Engineer: The target is the bacterial general stress protein CsbD, and the site is a mostly helical surface. Our binder is a 79-residue minibinder.

Target sequence: MSNESKRAEGAAEELGGKIKKGIGQLIGNEQMEAEGAAKELKGEAKQEAAKAAERVKGAIEEATGAIKNRVGHLIDNEQMQAEGRARELKGEARQKANE

Starting binder: DSRAEEEKEMLILIDQLMEALEKRPKKRNGNGKLSDKDRRDKKQLRRYLAKLTEAVKKGGVDVRDVIDFLRDLKREVKA

In silico complex, binder last:
Amino acid sequence: MSNESKRAEGAAEELGGKIKKGIGQLIGNEQMEAEGAAKELKGEAKQEAAKAAERVKGAIEEATGAIKNRVGHLIDNEQMQAEGRARELKGEARQKANE
Amino acid sequence: DSRAEEEKEMLILIDQLMEALEKRPKKRNGNGKLSDKDRRDKKQLRRYLAKLTEAVKKGGVDVRDVIDFLRDLKREVKA
Repeated sequence: MSNESKRAEGAAEELGGKIKKGIGQLIGNEQMEAEGAAKELKGEAKQEAAKAAERVKGAIEEATGAIKNRVGHLIDNEQMQAEGRARELKGEARQKANE
Repeated sequence: DSRAEEEKEMLILIDQLMEALEKRPKKRNGNGKLSDKDRRDKKQLRRYLAKLTEAVKKGGVDVRDVIDFLRDLKREVKA
């Protein structure tokens, strides 16, 4: 399962947990409230884990892109320079999107 | 174990990449001195390689992908 799918699954669990917790609070059902809160926390934990995994992927992407860019400069390969810079920027964006 | 062997292979490839870069003809600027740009580029390259190594050691990444990337770079440098 991809990190994007795990993040979406966690968001659905968090929302479902919030709804169940809210209903439990409204009707005075302490068991429902507790179960909803646990589901919310589980969903939040899934989302944070998926974001952390994406940040690692982004860090590798940024580092490898920067390496490729520098090697391209050292060997005078303009395509390698451009591809490396594009990968570097993509990795930076991935990290920012998953803060 | 297999992870430790893969990390060792990665470090060997890093050394080989830097050796291949050192074997390339050095450029001189218009006054006959070695290029400051090359010196700065090599310094930044070493910094990024160290960052990559630390990221791999933290885990959560397929070391084989990093190894393949380094092999491709070495091939380009030697071409």

How do they meet?

Analyst: Every structure and binding effect we discuss is computed, not measured. The binder's second and third helices cover a nonpolar strip formed by target Ile60, Ala63, Ile67, Val71 and Leu74, flanked by target Lys68 and Arg70. Each mutant builds on the baseline, the best design so far.

Engineer: Lys37Arg changes a second-helix lysine that hydrogen-bonds to target His73. Would this mutant outcompete the baseline?

Analyst: Plausibly not; they look evenly matched in the predictions, so lysine stays. Arginine finds no lasting contact, suggesting that hydrogen bond matters little.

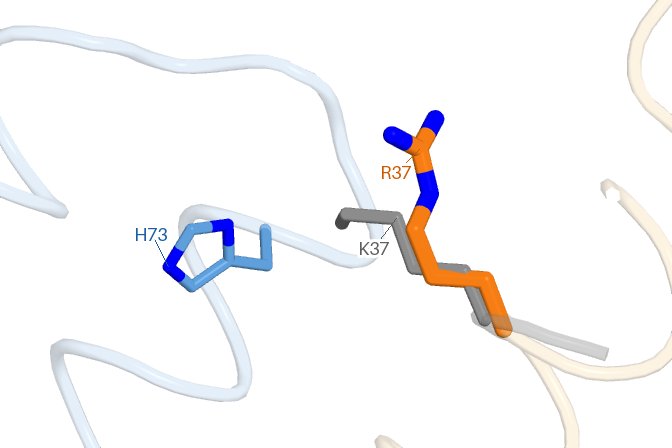
Lys37Arg beside target His73, with the old side chain gray, the new one orange and target residues blue. Dashes in these pictures mark polar contacts in a single prediction; some don't hold up in repeat predictions, and the text doesn't count them.

Engineer: Take Lys37Tyr, Leu49Asp, Leu52Val and Glu76Asn. Both second-helix leucines touch target Ile67, Leu52 also meets target Ile60, Ala63 and Thr64, and third-helix Glu76 touches target Met80. Does the set help or hurt?

Analyst: It is predicted to hurt badly, and no reliable pose emerges. Putting charge against the strip while shortening a central leucine probably spoils the packing, though no change is isolated.

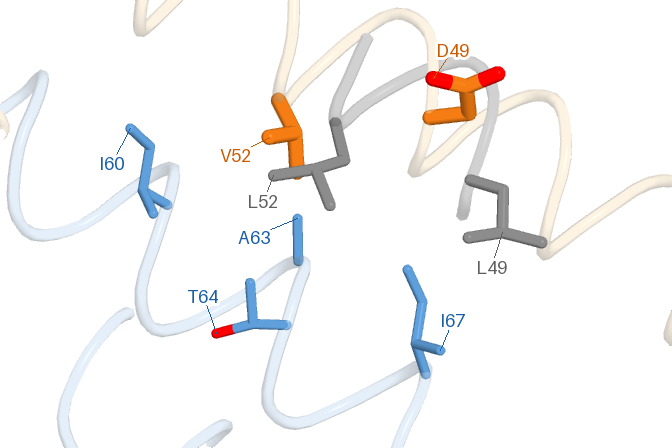
Leu52Val and Leu49Asp with target Ile60, Ala63, Thr64 and Ile67.

Engineer: Lys37Thr, Leu52Tyr and Glu76His revisit three of those positions, while Gln44Asp changes a residue lying against target Arg70. Stronger or weaker candidate?

Analyst: Weaker, the predictions suggest. Binder Asp44 gains a salt bridge to target Arg70, but Tyr52 loses target Ile60 and Ala63, and Thr37 loses target His73. The ring may fit poorly where leucine sat.

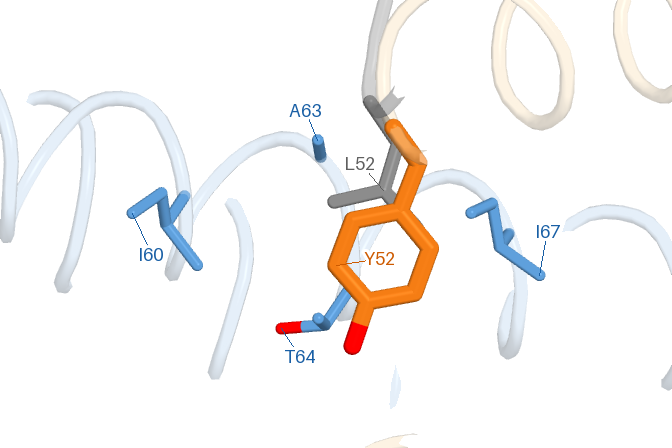
Leu52Tyr with target Ile60, Ala63, Thr64 and Ile67.

Engineer: Consider Asp38Gln, Leu49Ala, Ala55Ile and Leu73Gln. On the target, the aspartate touches Leu74, the first leucine Ile67, and the second Lys68 and Val71, while the alanine grazes Ile60. Would this mutant outcompete the baseline?

Analyst: Yes, it is expected to, and all four carry forward. Binder Ile55 covers target Ala59 and Ile60, and binder Lys51 pairs with target Glu62. The other three changes reduce contact, so the larger nonpolar side chain at 55 is a plausible but unproven contributor.

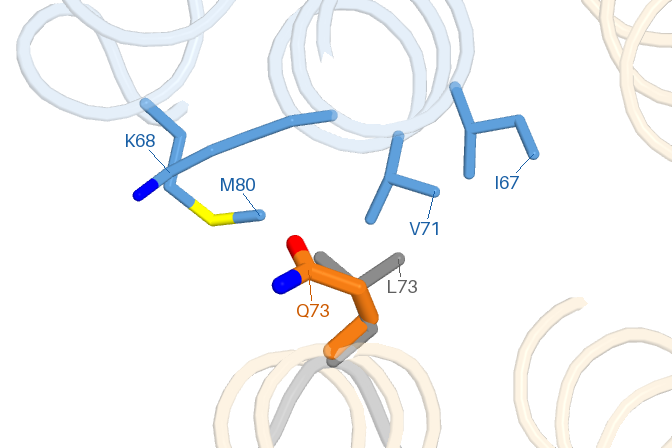
Leu73Gln with target Ile67, Lys68, Val71 and Met80.

Engineer: Does Lys37Arg with Tyr48Asp help or hurt? The lysine bonds to target His73, and the second-helix tyrosine rests on target Ala66 and Ile67.

Analyst: It hurts, as modelled. Arginine keeps the hydrogen bond, but aspartate reaches only target Ile67. Since Lys37Arg alone looks neutral, losing the ring is the likelier cause.

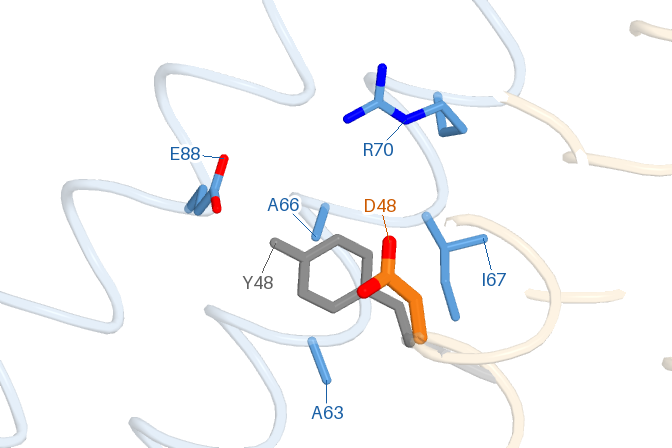
Tyr48Asp with target Ala63, Ala66, Ile67 and Arg70.

Engineer: Leu45Ile alters a second-helix residue touching target Ile67, Arg70 and Val71. Stronger or weaker?

Analyst: Stronger, by prediction, and it joins the baseline. Isoleucine keeps the same partners. Binder Gln38 settles against target Leu74, binder Asp41 trades its salt bridge with target Arg70 for packing, and binder Leu52 loses target Ile67. Branching nearer the backbone may adjust how the helix sits.

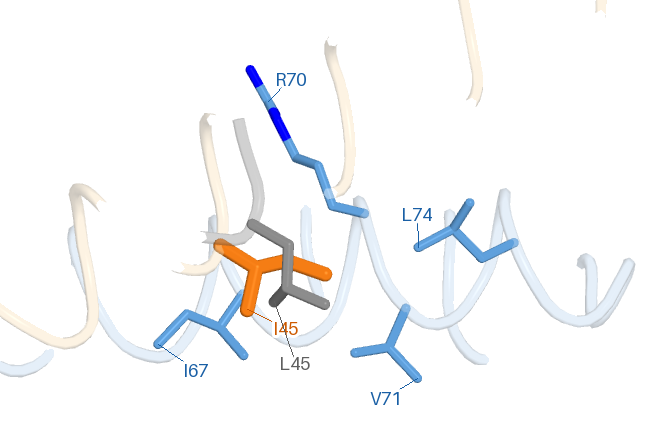
Leu45Ile with target Ile67, Arg70, Val71 and Leu74.

Engineer: Now Tyr48Asp alone, where the ring covers target Ala63, Ala66 and Ile67. Would it outcompete the baseline?

Analyst: No, it is expected to lose by a wide margin. Aspartate misses both alanines, and binder Asp41 and Lys42 lose packing too. Small alanines probably leave a shallow nonpolar surface that a ring can cover and a short, charged group cannot.

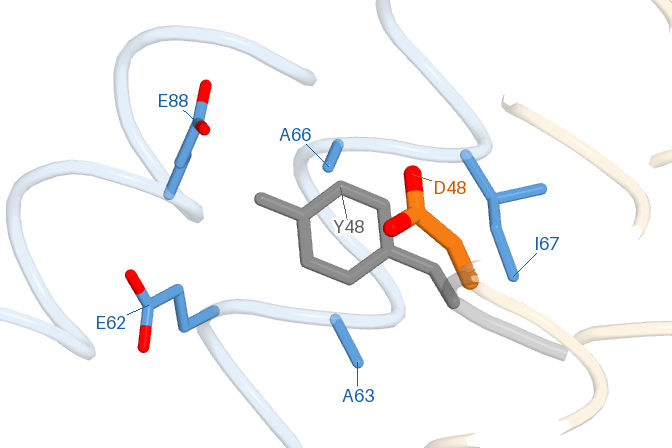
Tyr48Asp with target Glu62, Ala63, Ala66 and Ile67.

Engineer: Do Arg24Phe, Ala49Asp, Leu52Val and Glu76Phe help or hurt? On the target, the first-helix arginine touches Ile75, the alanine grazes Ile67, the leucine covers Ile60, Ala63 and Thr64, and the glutamate meets Met80.

Analyst: They hurt predicted binding severely, leaving no trustworthy pose to inspect. Binder Asp49 and Val52 also occur in the earlier mutant without a pose, which casts suspicion on that pair.

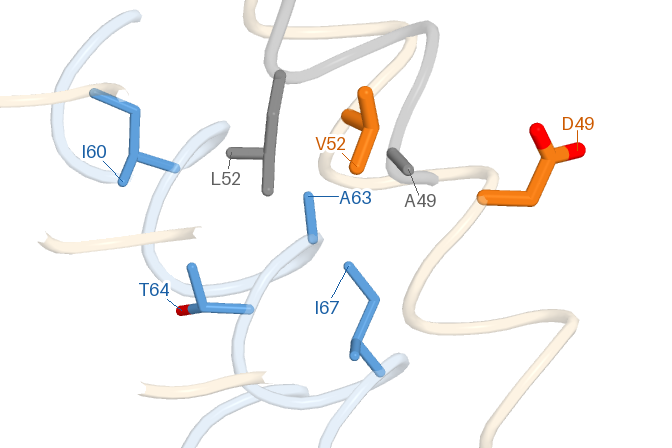
Leu52Val and Ala49Asp, overlaid on the baseline's pose, with target Ile60, Ala63, Thr64 and Ile67.

Engineer: Next come Gln44Trp and Phe69Gln. The glutamine touches target Arg70, and the third-helix phenylalanine meets target Thr64, Ile67 and Lys68. Stronger or weaker?

Analyst: Weaker, it seems from the model. Tryptophan keeps target Arg70, but binder Gln69 has no steady partner. The pose shifts, bringing binder Glu6, Met10 and Leu13 onto the target. The phenylalanine may anchor the usual orientation.

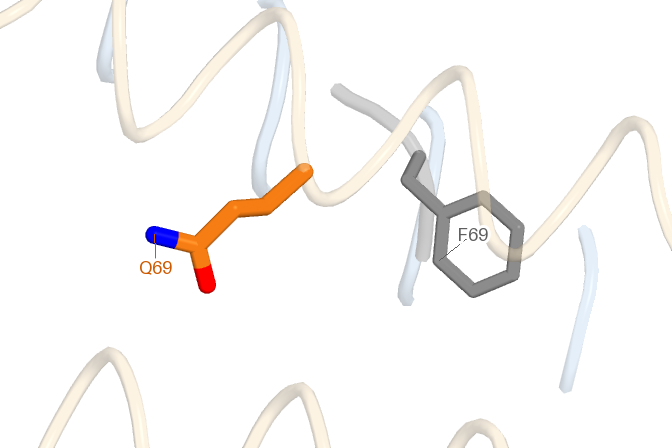
Phe69Gln, with the old binder overlaid on the new pose.

Engineer: Lys42Met changes a residue against target Leu74, while Tyr48Asp again removes the ring over the target's alanines. Would the pair outcompete the baseline?

Analyst: No, it is predicted to lose. Methionine keeps its contact, but aspartate again holds only target Ile67, probably leaving the same gap.

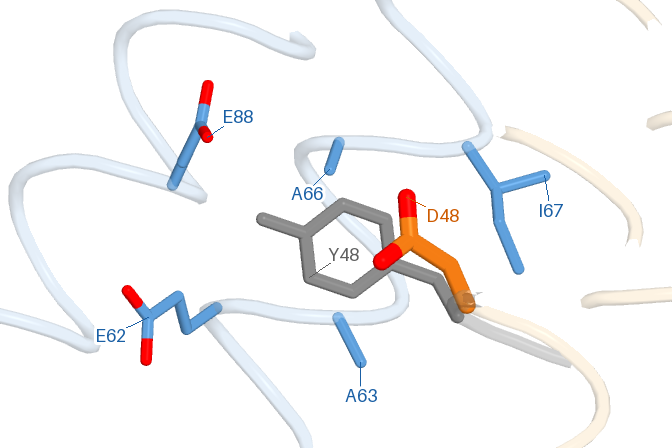
Tyr48Asp near target Ala63, Ala66, Ile67 and Glu88.

Engineer: Combine Tyr48Asp with Glu54Arg, Gln73Leu and Glu76Ala. Binder Glu54 has no regular partner, Gln73 touches target Lys68, and Glu76 target Met80. Help or hurt?

Analyst: It hurts greatly in the predictions, and the binder cannot be placed with confidence. Tyr48Asp could be enough to explain that, given its effect alone.

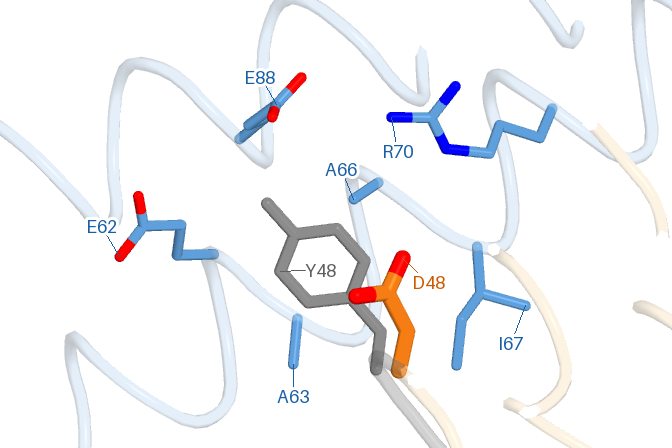
Tyr48Asp among target Glu62, Ala63, Ala66, Ile67 and Arg70.

Engineer: Pro25Asn in the first helix and Val66Ile in the third both replace residues without steady target contacts. Stronger or weaker?

Analyst: Stronger, as computed, and both carry forward. Asparagine hydrogen-bonds to the backbone of target Leu74, isoleucine reaches target Ile60, and binder Arg28 pairs with target Asp76. Either change may help: one supplies a hydrogen-bond donor that proline lacks, the other extra nonpolar reach.

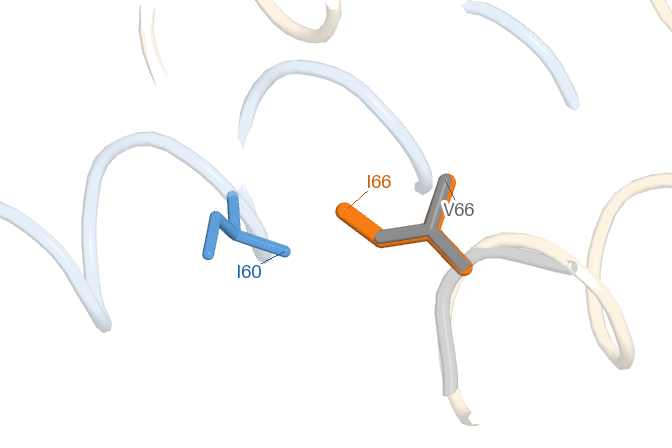
Val66Ile with target Ile60.

Engineer: Would Lys51Arg outcompete the baseline? That second-helix lysine now has no lasting target contact.

Analyst: Plausibly not; predicted binding is about level, so lysine stays. Arginine only brushes target Glu62, perhaps too lightly to matter.

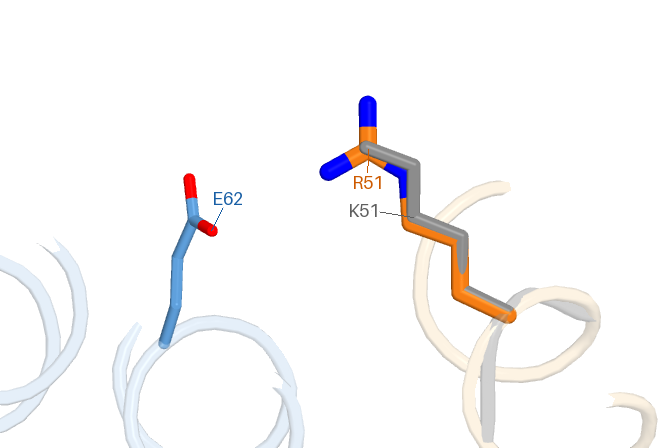
Lys51Arg with target Glu62.

Engineer: Does Gln44Glu help or hurt? The glutamine now just grazes target Arg70.

Analyst: Neither, by prediction, so it is not adopted. Glutamate rests against that arginine without forming a salt bridge, which may be why the opposite charge adds little.

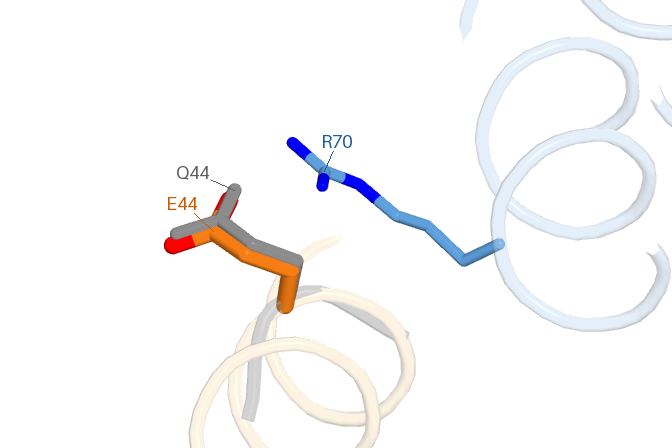
Gln44Glu with target Arg70.

Engineer: Glu76Ala trims the side chain against target Met80. Stronger or weaker?

Analyst: Neither; it seems equivalent in the model, and the baseline stands. Alanine still touches the methionine, so the carboxylate appears dispensable.

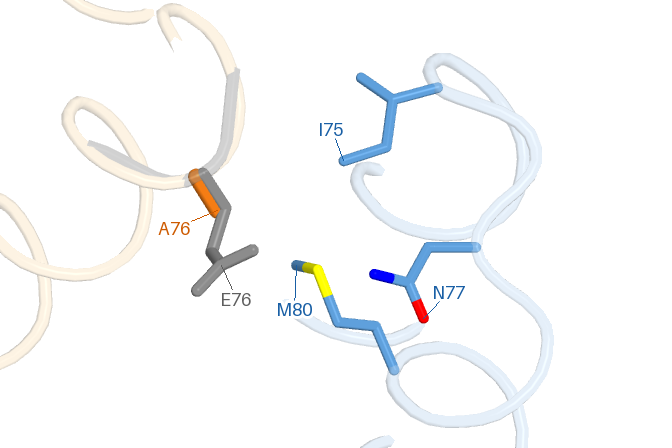
Glu76Ala with target Ile75, Asn77 and Met80.

Engineer: Take Arg28Ala, Lys37Arg, Gln44Glu and Val61Trp. On the target, the arginine pairs with Asp76, the lysine and glutamine skim His73 and Arg70, and the valine, in a binder loop, touches Ile60. Would this outcompete the baseline?

Analyst: Yes, the predictions suggest it would, and all four are kept. Tryptophan spans target Val56, Lys57 and Ile60, binder Arg37 hydrogen-bonds to target His73, and the salt bridge disappears. Lys37Arg and Gln44Glu each look neutral alone, so the broad ring is a likely contributor, though it is not isolated.

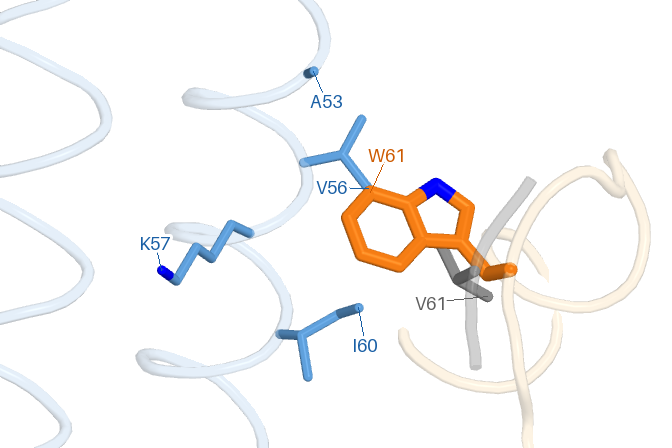
Val61Trp with target Ala53, Val56, Lys57 and Ile60.

Engineer: Do Tyr48Ile and Phe69His help or hurt? The tyrosine covers target Ala63, Ala66 and Ile67, the phenylalanine target Thr64, Ile67 and Lys68.

Analyst: They hurt sharply, as modelled. Isoleucine keeps the tyrosine's partners, while histidine touches only target Arg87. The more polar ring probably suits the strip poorly, though isoleucine may share the blame.

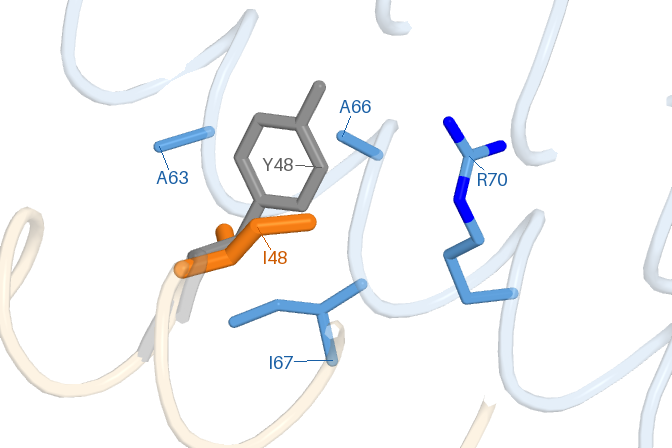
Tyr48Ile, with the old binder overlaid on the new pose, beside target Ala63, Ala66, Ile67 and Arg70.

Engineer: Tyr48Met and Phe69Glu replace the same two rings. Stronger or weaker?

Analyst: Far weaker, by prediction. Methionine preserves the contacts, and glutamate forms salt bridges with target Lys68 and Arg87 but leaves target Thr64 and Ile67. Charge pairing apparently fails to make up for the rings' packing.

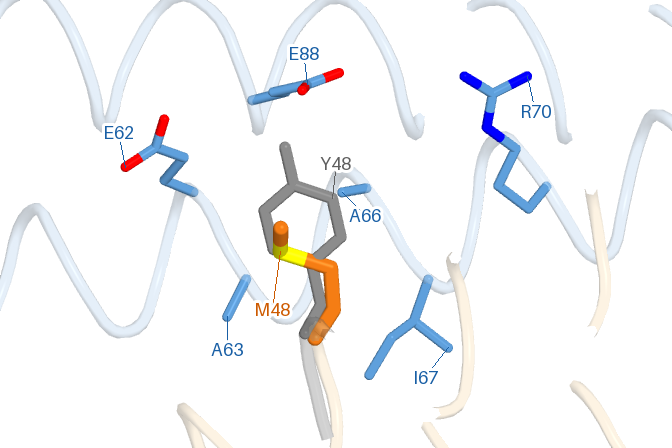
Tyr48Met with target Ala63, Ala66, Ile67 and Arg70.

Engineer: Would Gln38Glu, Asp41Val, Phe69Asn and Glu76Arg outcompete the baseline? Besides the ring on the strip, these replace residues touching target Leu74, Arg70 and Met80.

Analyst: No, this mutant is expected to lose. Binder Glu38 and Val41 keep their partners, and binder Arg76 pairs with target Glu83 but nears the like charge of target Lys68. Asparagine merely brushes target Thr64 and Arg87. Lost ring packing and repulsion may both count.

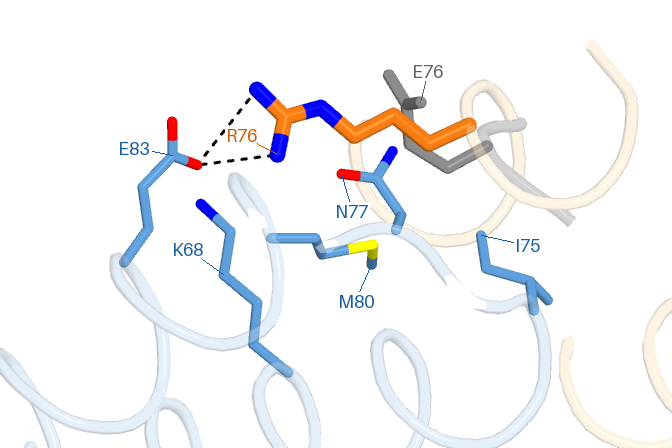
Glu76Arg with target Lys68, Met80 and Glu83.

Engineer: Which design is best overall?

Analyst: The baseline that gains Arg28Ala, Lys37Arg, Gln44Glu and Val61Trp. It also carries Pro25Asn, Asp38Gln, Leu45Ile, Leu49Ala, Ala55Ile, Val66Ile and Leu73Gln. Its predicted binding is far better than the starting binder's, with a confidently modelled interface.

Final binder: DSRAEEEKEMLILIDQLMEALEKRNKKANGNGKLSDRQRRDKKEIRRYAAKLTEIVKKGGWDVRDIIDFLRDQKREVKA

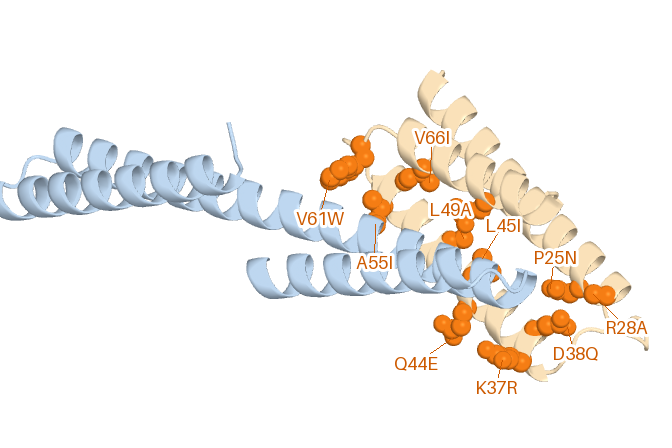
The final complex, with the target pale blue, the binder pale orange and side chains that differ from the start as orange spheres.

Engineer: So what does this target want from a binder?

Analyst: The predictions favor continuous nonpolar cover from target Val56 to Leu74. On the binder, that means branched side chains at Ile45, Leu52 and Ile55, and aromatic rings at Tyr48, Phe69 and Trp61. Only Ile45 and Tyr48 are supported by single changes; the rest are inferred from combinations.

Around target His73 and Leu74, binder Leu21, Gln38 and Asp41 add packing, while Asn25 and Arg37 supply hydrogen bonds. Binder positions 37, 44, 51 and 76 tolerate the single changes tried. The predictions disfavor aspartate at binder position 48, Asp49 together with Val52, and polar replacements for Phe69, even when they bring new salt bridges.